Mutating an antibody Fv against human CHCHD7

The target was human coiled-coil-helix-coiled-coil-helix domain-containing protein 7 (CHCHD7): MPSVTQRLRDPDINPCLSESDASTRCLDENNYDRERCSTYFLRYKNCRRFWNSIVMQRRKNGVKPFMPTAAERDEILRAVGNMPY

The starting binder was this antibody Fv: VH: EVQLVESGAEVKKPGSSVKVSCKASGGTFSDYAISWVRQAPGQGPEWMGLIIPIFGIAKYAPKFQGRVTITADDFAGTVYMELSSLRSEDTAMYYCAREDWTKYYYMDVWGKGTTVTVSS VL: QSVLTQPPSVSAAPGQKVTISCSGSSSNIGNNYVSWYQQLPGTAPKLLIYDNNKRPSGIPDRFSGSKSGTSATLGITGLQTGDEANYYCGTWDRSLSTGVVFGGGTKLTVL

Binder residues are marked HC for the heavy chain or LC for the light chain, and unmarked residues belong to the target. Numbering is sequential along each chain. All structures and mutation effects came from computer prediction, and none was measured.

The site spanned helices and the loop between them. On the helices, HC Phe55 of CDR-H2 lay across Ser20, Ser23, Thr24, Leu27, Phe41 and Tyr44, while HC Trp101 of CDR-H3 also met Phe41. In the loop, Tyr32 rested against HC Lys59 and LC Trp92. Nearby, HC Glu99 formed a salt bridge with Arg34, as did LC Arg94 with Asp33.

The first trial put HC p.Thr102Trp and HC p.Lys103Trp into CDR-H3, and predicted binding was far weaker. HC Thr102 had leaned against Phe41, and HC Lys103 had only brushed Arg34. The mutant could not be placed reliably, so its contacts were unknown. Adjacent indole rings may have been too bulky here, but neither could be blamed alone. The starting design was kept.

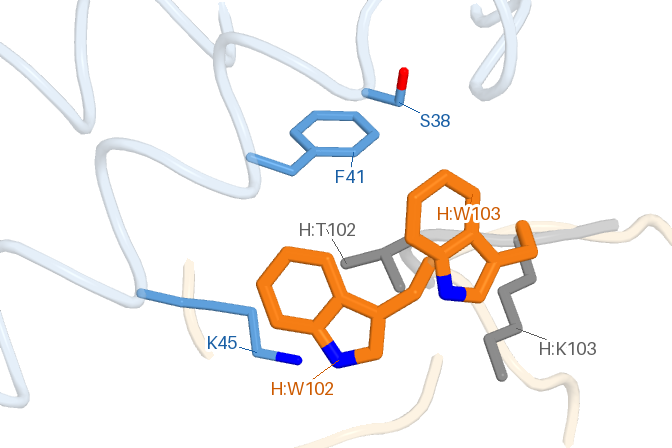
HC p.Thr102Trp and HC p.Lys103Trp near Ser38, Phe41 and Lys45, with old side chains gray, new ones orange and target residues blue. Here and below, any dashes link polar atoms that lie close in one sampled model; the text goes by what most predictions agree on, which may be fewer bonds.

The second trial combined HC p.Phe55His, HC p.Ile57Trp, HC p.Lys59Met and LC p.Trp92Phe. It ranked worse than the start and was dropped. Again the pose was too uncertain to read. A smaller, more polar histidine may have suited the Leu27, Phe41 and Tyr44 patch less well than phenylalanine. However, the other mutations all altered residues touching Tyr32, so the cause remained open.

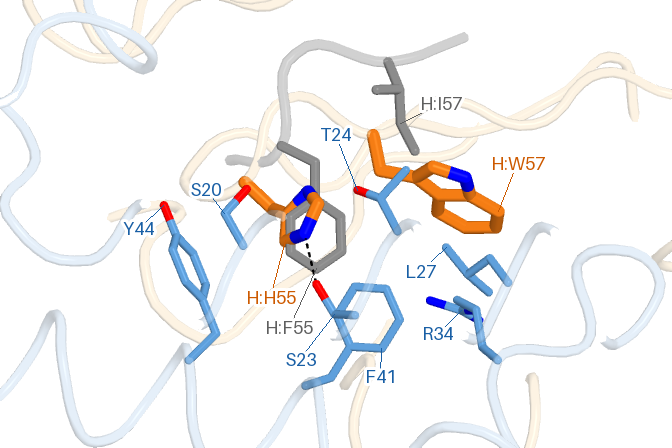
HC p.Phe55His and HC p.Ile57Trp, with target residues including Thr24, Leu27, Phe41 and Tyr44.

Next came HC p.Gly56Lys, HC p.Ile57Thr, HC p.Thr102Ala and LC p.Thr98Gly. Computed binding went up, making this the best design so far. Where HC Ile57 had only grazed the target, threonine settled against Thr24 and Tyr32 and hydrogen bonded to the latter, a plausible benefit of a small polar side chain. HC Ala102 kept the Phe41 contact. HC Lys56 lacked the glycine's backbone bond to Thr5 and just reached Leu8, while LC Gly98 came lightly against Asn31. Elsewhere, the CDR-H3 backbone gained hydrogen bonds to Arg34. The credit belonged to the group.

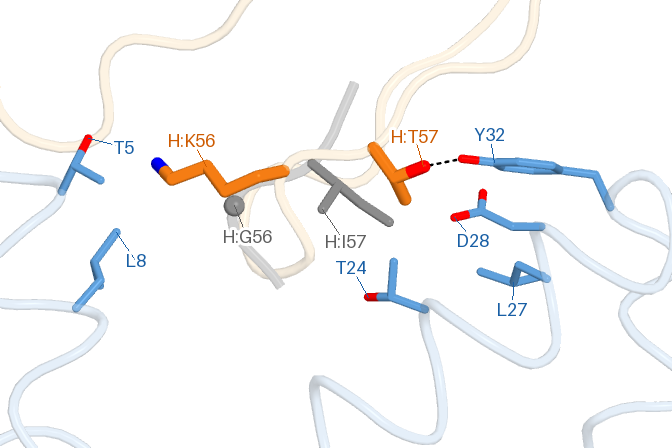
HC p.Ile57Thr and HC p.Gly56Lys, with target residues including Thr5, Leu8, Thr24 and Tyr32.

On that new design, the reversion HC p.Lys56Gly left predicted binding about the same. The faint touch on Leu8 disappeared, though HC Ile54 picked up that residue and framework HC Asp74 reached Val4 and Arg7. The lysine therefore seemed to have contributed little to the preceding gain, but it stayed.

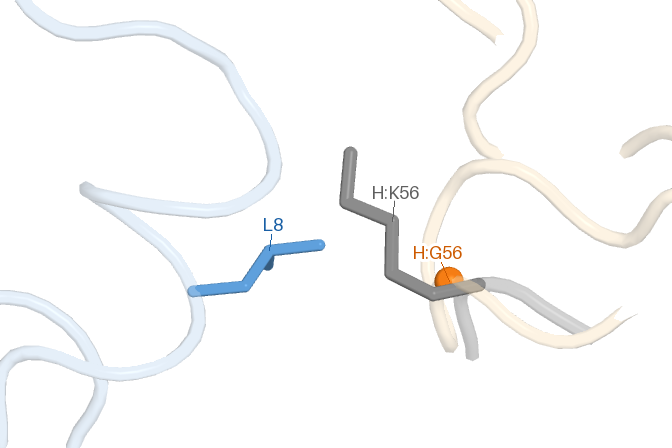
HC p.Lys56Gly beside target Leu8.

Shortening a CDR-H3 acid with HC p.Glu99Asp was computed to be unfavorable. Aspartate still formed the salt bridge with Arg34. HC Thr57 lost its packing against Tyr32, but that had also happened without cost in the previous trial. Perhaps the shorter side chain held the arginine in poorer geometry, though the contacts did not show this. Glutamate was retained.

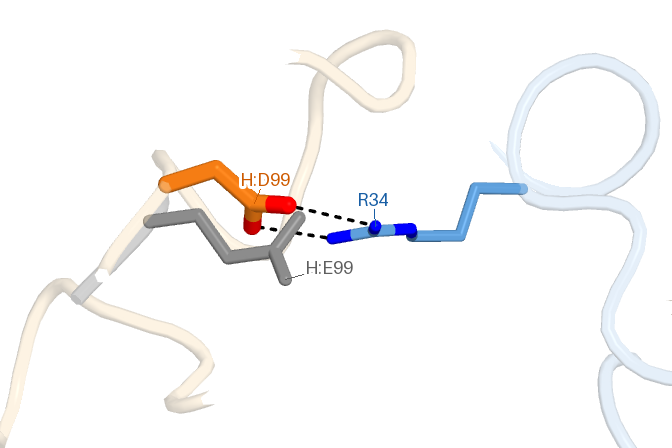
HC p.Glu99Asp with target Arg34.

With HC p.Ala58Tyr in CDR-H2, the design ranked about level with the best design so far. Both residues hydrogen bonded to Tyr32 through the backbone, which probably explained why a much larger side chain mattered so little. Alanine remained.

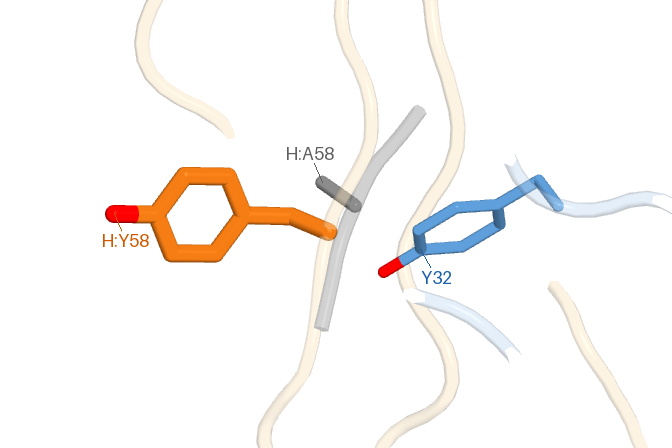
HC p.Ala58Tyr next to target Tyr32.

The seventh trial brought together HC p.Thr57Lys, HC p.Ala102Ser and LC p.Gly98Ala. This design was predicted to bind better, and all three were carried forward. HC Lys57 lay against Thr24 and Tyr32 as the threonine had, but exchanged the hydrogen bond to Tyr32 for a salt bridge with Asp28. Lysine can do this because its long hydrocarbon stem ends in a positive charge. HC Ser102 stayed against Phe41 and added a hydrogen bond to Lys45, while LC Ala98 still only skimmed Asn31. The new polar contacts were a likely explanation, although neither was tested alone.

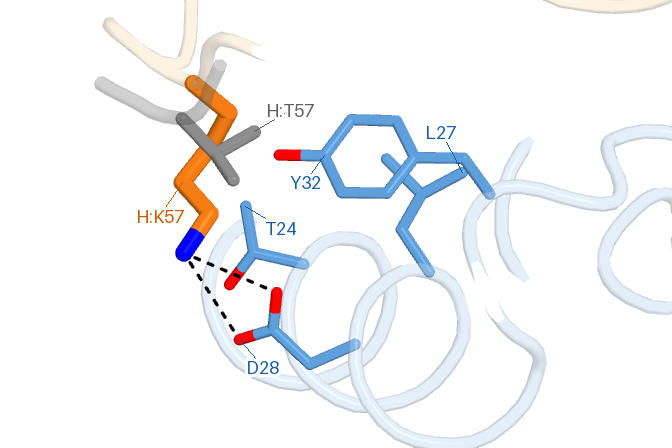
HC p.Thr57Lys among target Thr24, Leu27, Asp28 and Tyr32.

The CDR-H3 pair HC p.Tyr104Trp and HC p.Met107Phe left computed binding essentially unchanged. The tyrosine had made only glancing contact with Arg34, whereas tryptophan rested on Glu35. HC position 107 had no lasting contact either way. HC Ser30 and HC Asp31 gained polar links to Arg48, but CDR-H2 lost contacts with Thr24, Asn31 and Tyr32. These changes may have cancelled out, and the pair was not adopted.

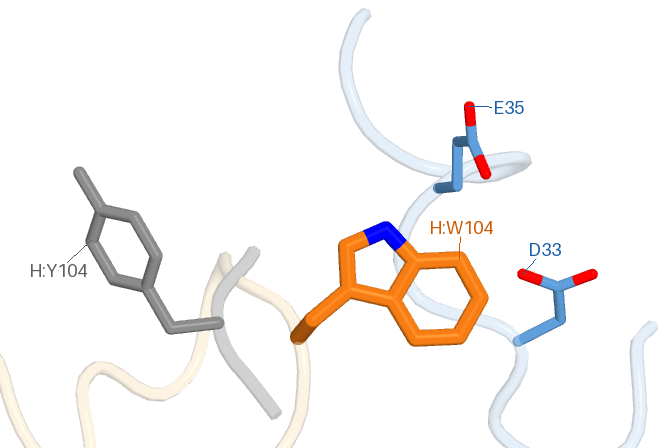
HC p.Tyr104Trp near target Asp33 and Glu35.

Back in CDR-H2, HC p.Lys59Tyr ranked far worse and was discarded. Tyrosine still met Tyr32 but lacked the lysine's hydrogen bond to Asn31. HC Ala58 also lost its bond to Tyr32, and HC Ile54 came away from Tyr44. Those hydrogen bonds had vanished harmlessly in the preceding trial, so they hardly explained so large a drop. Lysine's charge or flexibility may have mattered beside this target loop.

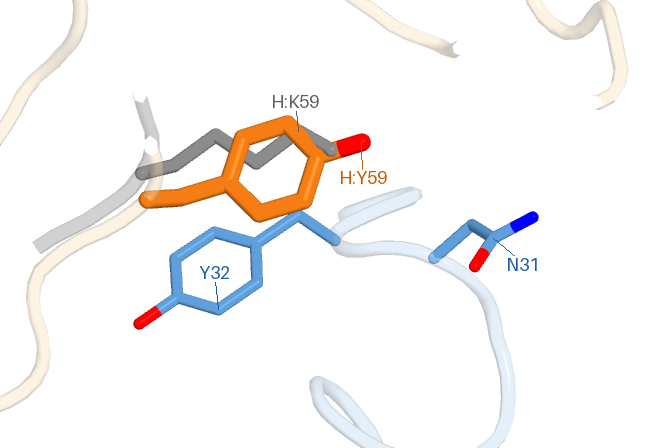
HC p.Lys59Tyr with target Asn31 and Tyr32.

Removing a hydroxyl through HC p.Tyr104Phe made predicted binding slightly weaker. The ring now lay against Glu35, and HC Asp100 formed a salt bridge with Lys45, but CDR-H2 gave up contacts with Asn31, Tyr32 and Tyr44. The losses may have narrowly outweighed the gains. Tyrosine stayed.

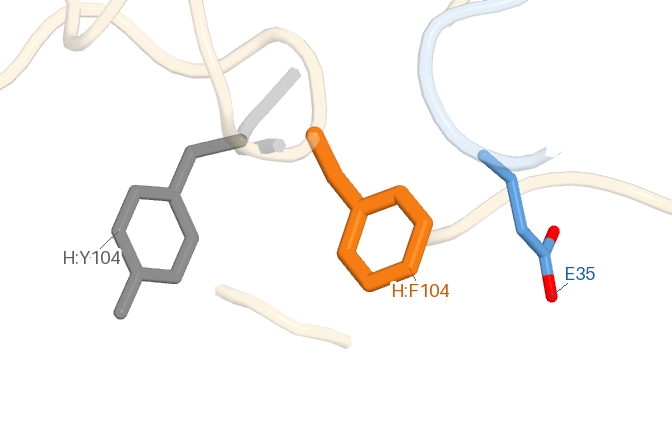
HC p.Tyr104Phe beside target Glu35.

The eleventh trial introduced HC p.Leu50Met, HC p.Pro62Gln, LC p.Ser35Asn and LC p.Ser97Tyr. Computed binding went up slightly, and this became the best design so far. HC Leu50 had scarcely reached Arg34, whereas the longer, flexible methionine nestled against Tyr32, the kind of aromatic partner that often suits it. LC Tyr97 made a faint new contact with Asn31, and the backbone of LC Ser95 regained a hydrogen bond there. HC Gln62 and LC Asn35, like their predecessors, had no persistent target contact. This trial could not apportion the small gain.

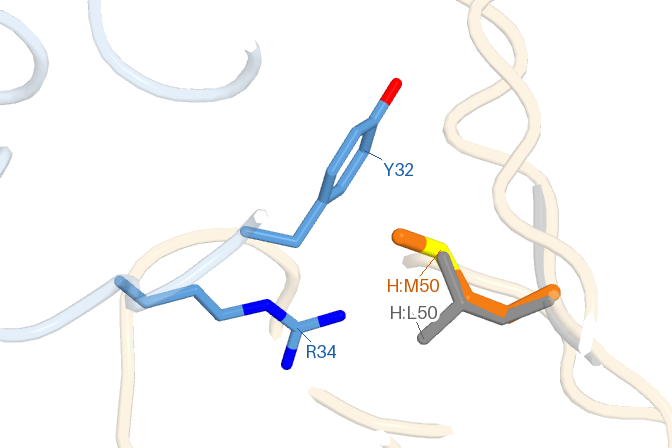
HC p.Leu50Met near target Tyr32 and Arg34.

Tried alone on this background, HC p.Tyr104Trp was predicted to bind worse. By now the tyrosine both lay against Glu35 and hydrogen bonded to it, and tryptophan did the same. LC Leu96 lost a backbone bond to Asn31, while contacts appeared at Leu8 and Arg48. These exchanges gave no clear reason for the decline, and the mutation was set aside.

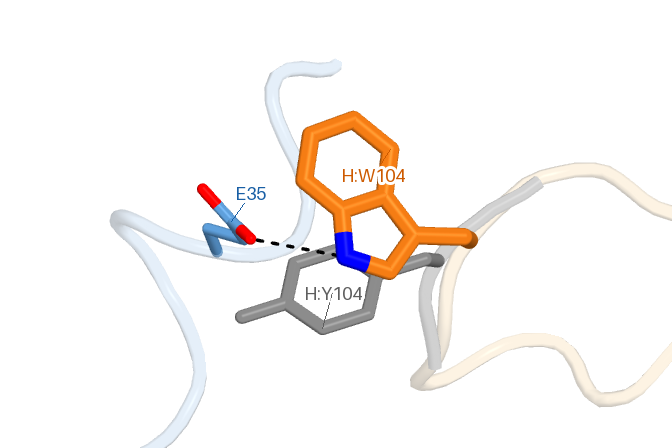
HC p.Tyr104Trp with target Glu35.

Replacing an acid with an aromatic ring, HC p.Glu99Phe, sent computed binding down. Phenylalanine could not form the salt bridge with Arg34 and found no stable partner. The binder shifted, gaining some CDR-H2 contacts but losing backbone bonds from HC Ala58 to Tyr32 and from HC Asp100 to Arg34. Together with the aspartate result, this suggested that both charge and reach mattered. Glutamate again stayed.

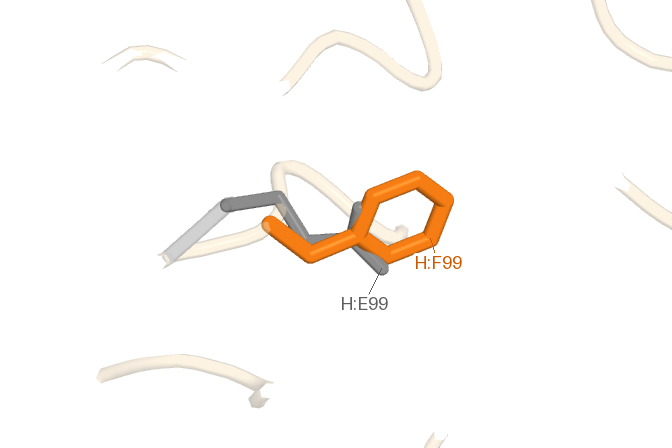
HC p.Glu99Phe, with the old binder laid onto the new pose and no target residue near enough to draw.

The framework reversion HC p.Gln62Pro ranked slightly worse, so glutamine was kept. Neither residue engaged the target steadily. Even so, hydrogen bonds from CDR-L3 to Asn31 and from HC Tyr104 to Glu35 disappeared, while contacts formed at Asp33 and Lys45. Glutamine may thus have contributed indirectly to the earlier small gain.

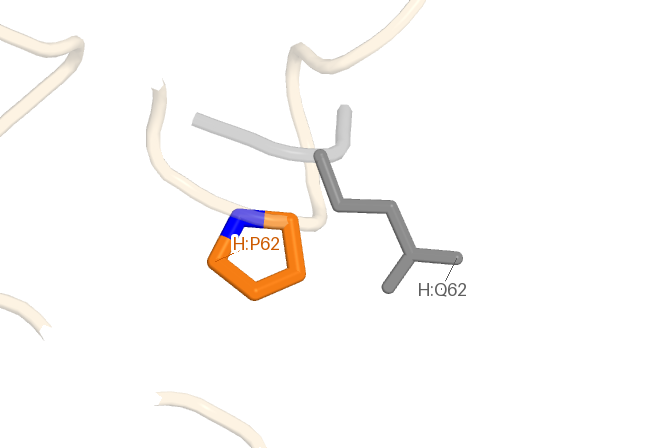
HC p.Gln62Pro, with no target residue close enough to show.

The overall best design came from the eleventh trial. It ranked far better than the start, with moderate confidence in its predicted interface. Relative to the start, it carried HC p.Leu50Met, HC p.Gly56Lys, HC p.Ile57Lys, HC p.Pro62Gln, HC p.Thr102Ser, LC p.Ser35Asn, LC p.Ser97Tyr and LC p.Thr98Ala.

Its sequence was: VH: EVQLVESGAEVKKPGSSVKVSCKASGGTFSDYAISWVRQAPGQGPEWMGMIIPIFKKAKYAQKFQGRVTITADDFAGTVYMELSSLRSEDTAMYYCAREDWSKYYYMDVWGKGTTVTVSS VL: QSVLTQPPSVSAAPGQKVTISCSGSSSNIGNNYVNWYQQLPGTAPKLLIYDNNKRPSGIPDRFSGSKSGTSATLGITGLQTGDEANYYCGTWDRSLYAGVVFGGGTKLTVL

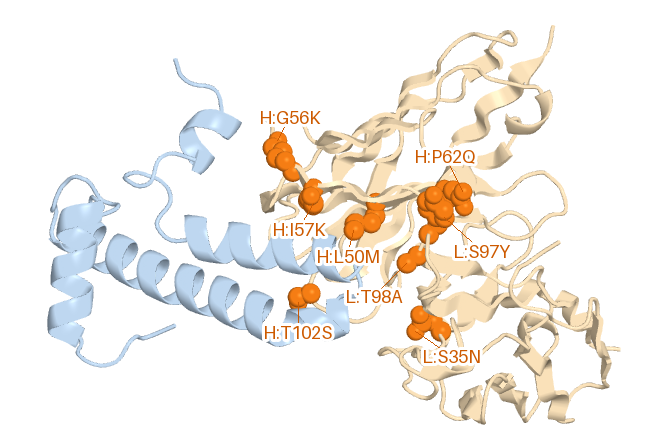
The whole final complex, with the target pale blue, the binder pale orange and side chains that differ from the start as orange spheres.

On the target's helices, the predictions favored designs that kept hydrophobic cover: HC Ile54 and HC Phe55 against Tyr44, and HC Trp101 across Phe41, Tyr44 and Lys45. The preferred design also surrounded Tyr32 with HC Met50, HC Lys57, HC Lys59 and LC Trp92. It matched charges, pairing HC Glu99 with Arg34, HC Lys57 with Asp28, and LC Arg94 with Asp33 and Glu35. The small, polar HC Ser102 reached Lys45, while backbone hydrogen bonds linked CDR-H3 to Arg34 and CDR-L3 to Asn31.

Single mutations supported keeping lysine at HC 59, glutamate at HC 99, tyrosine at HC 104 and, more mildly, glutamine at HC 62, whereas HC 56 and HC 58 tolerated the alternatives tried. The predictions argued against shortening or removing the acid facing Arg34. They argued most strongly against tyrosine at HC 59 and paired tryptophans at HC 102 and HC 103.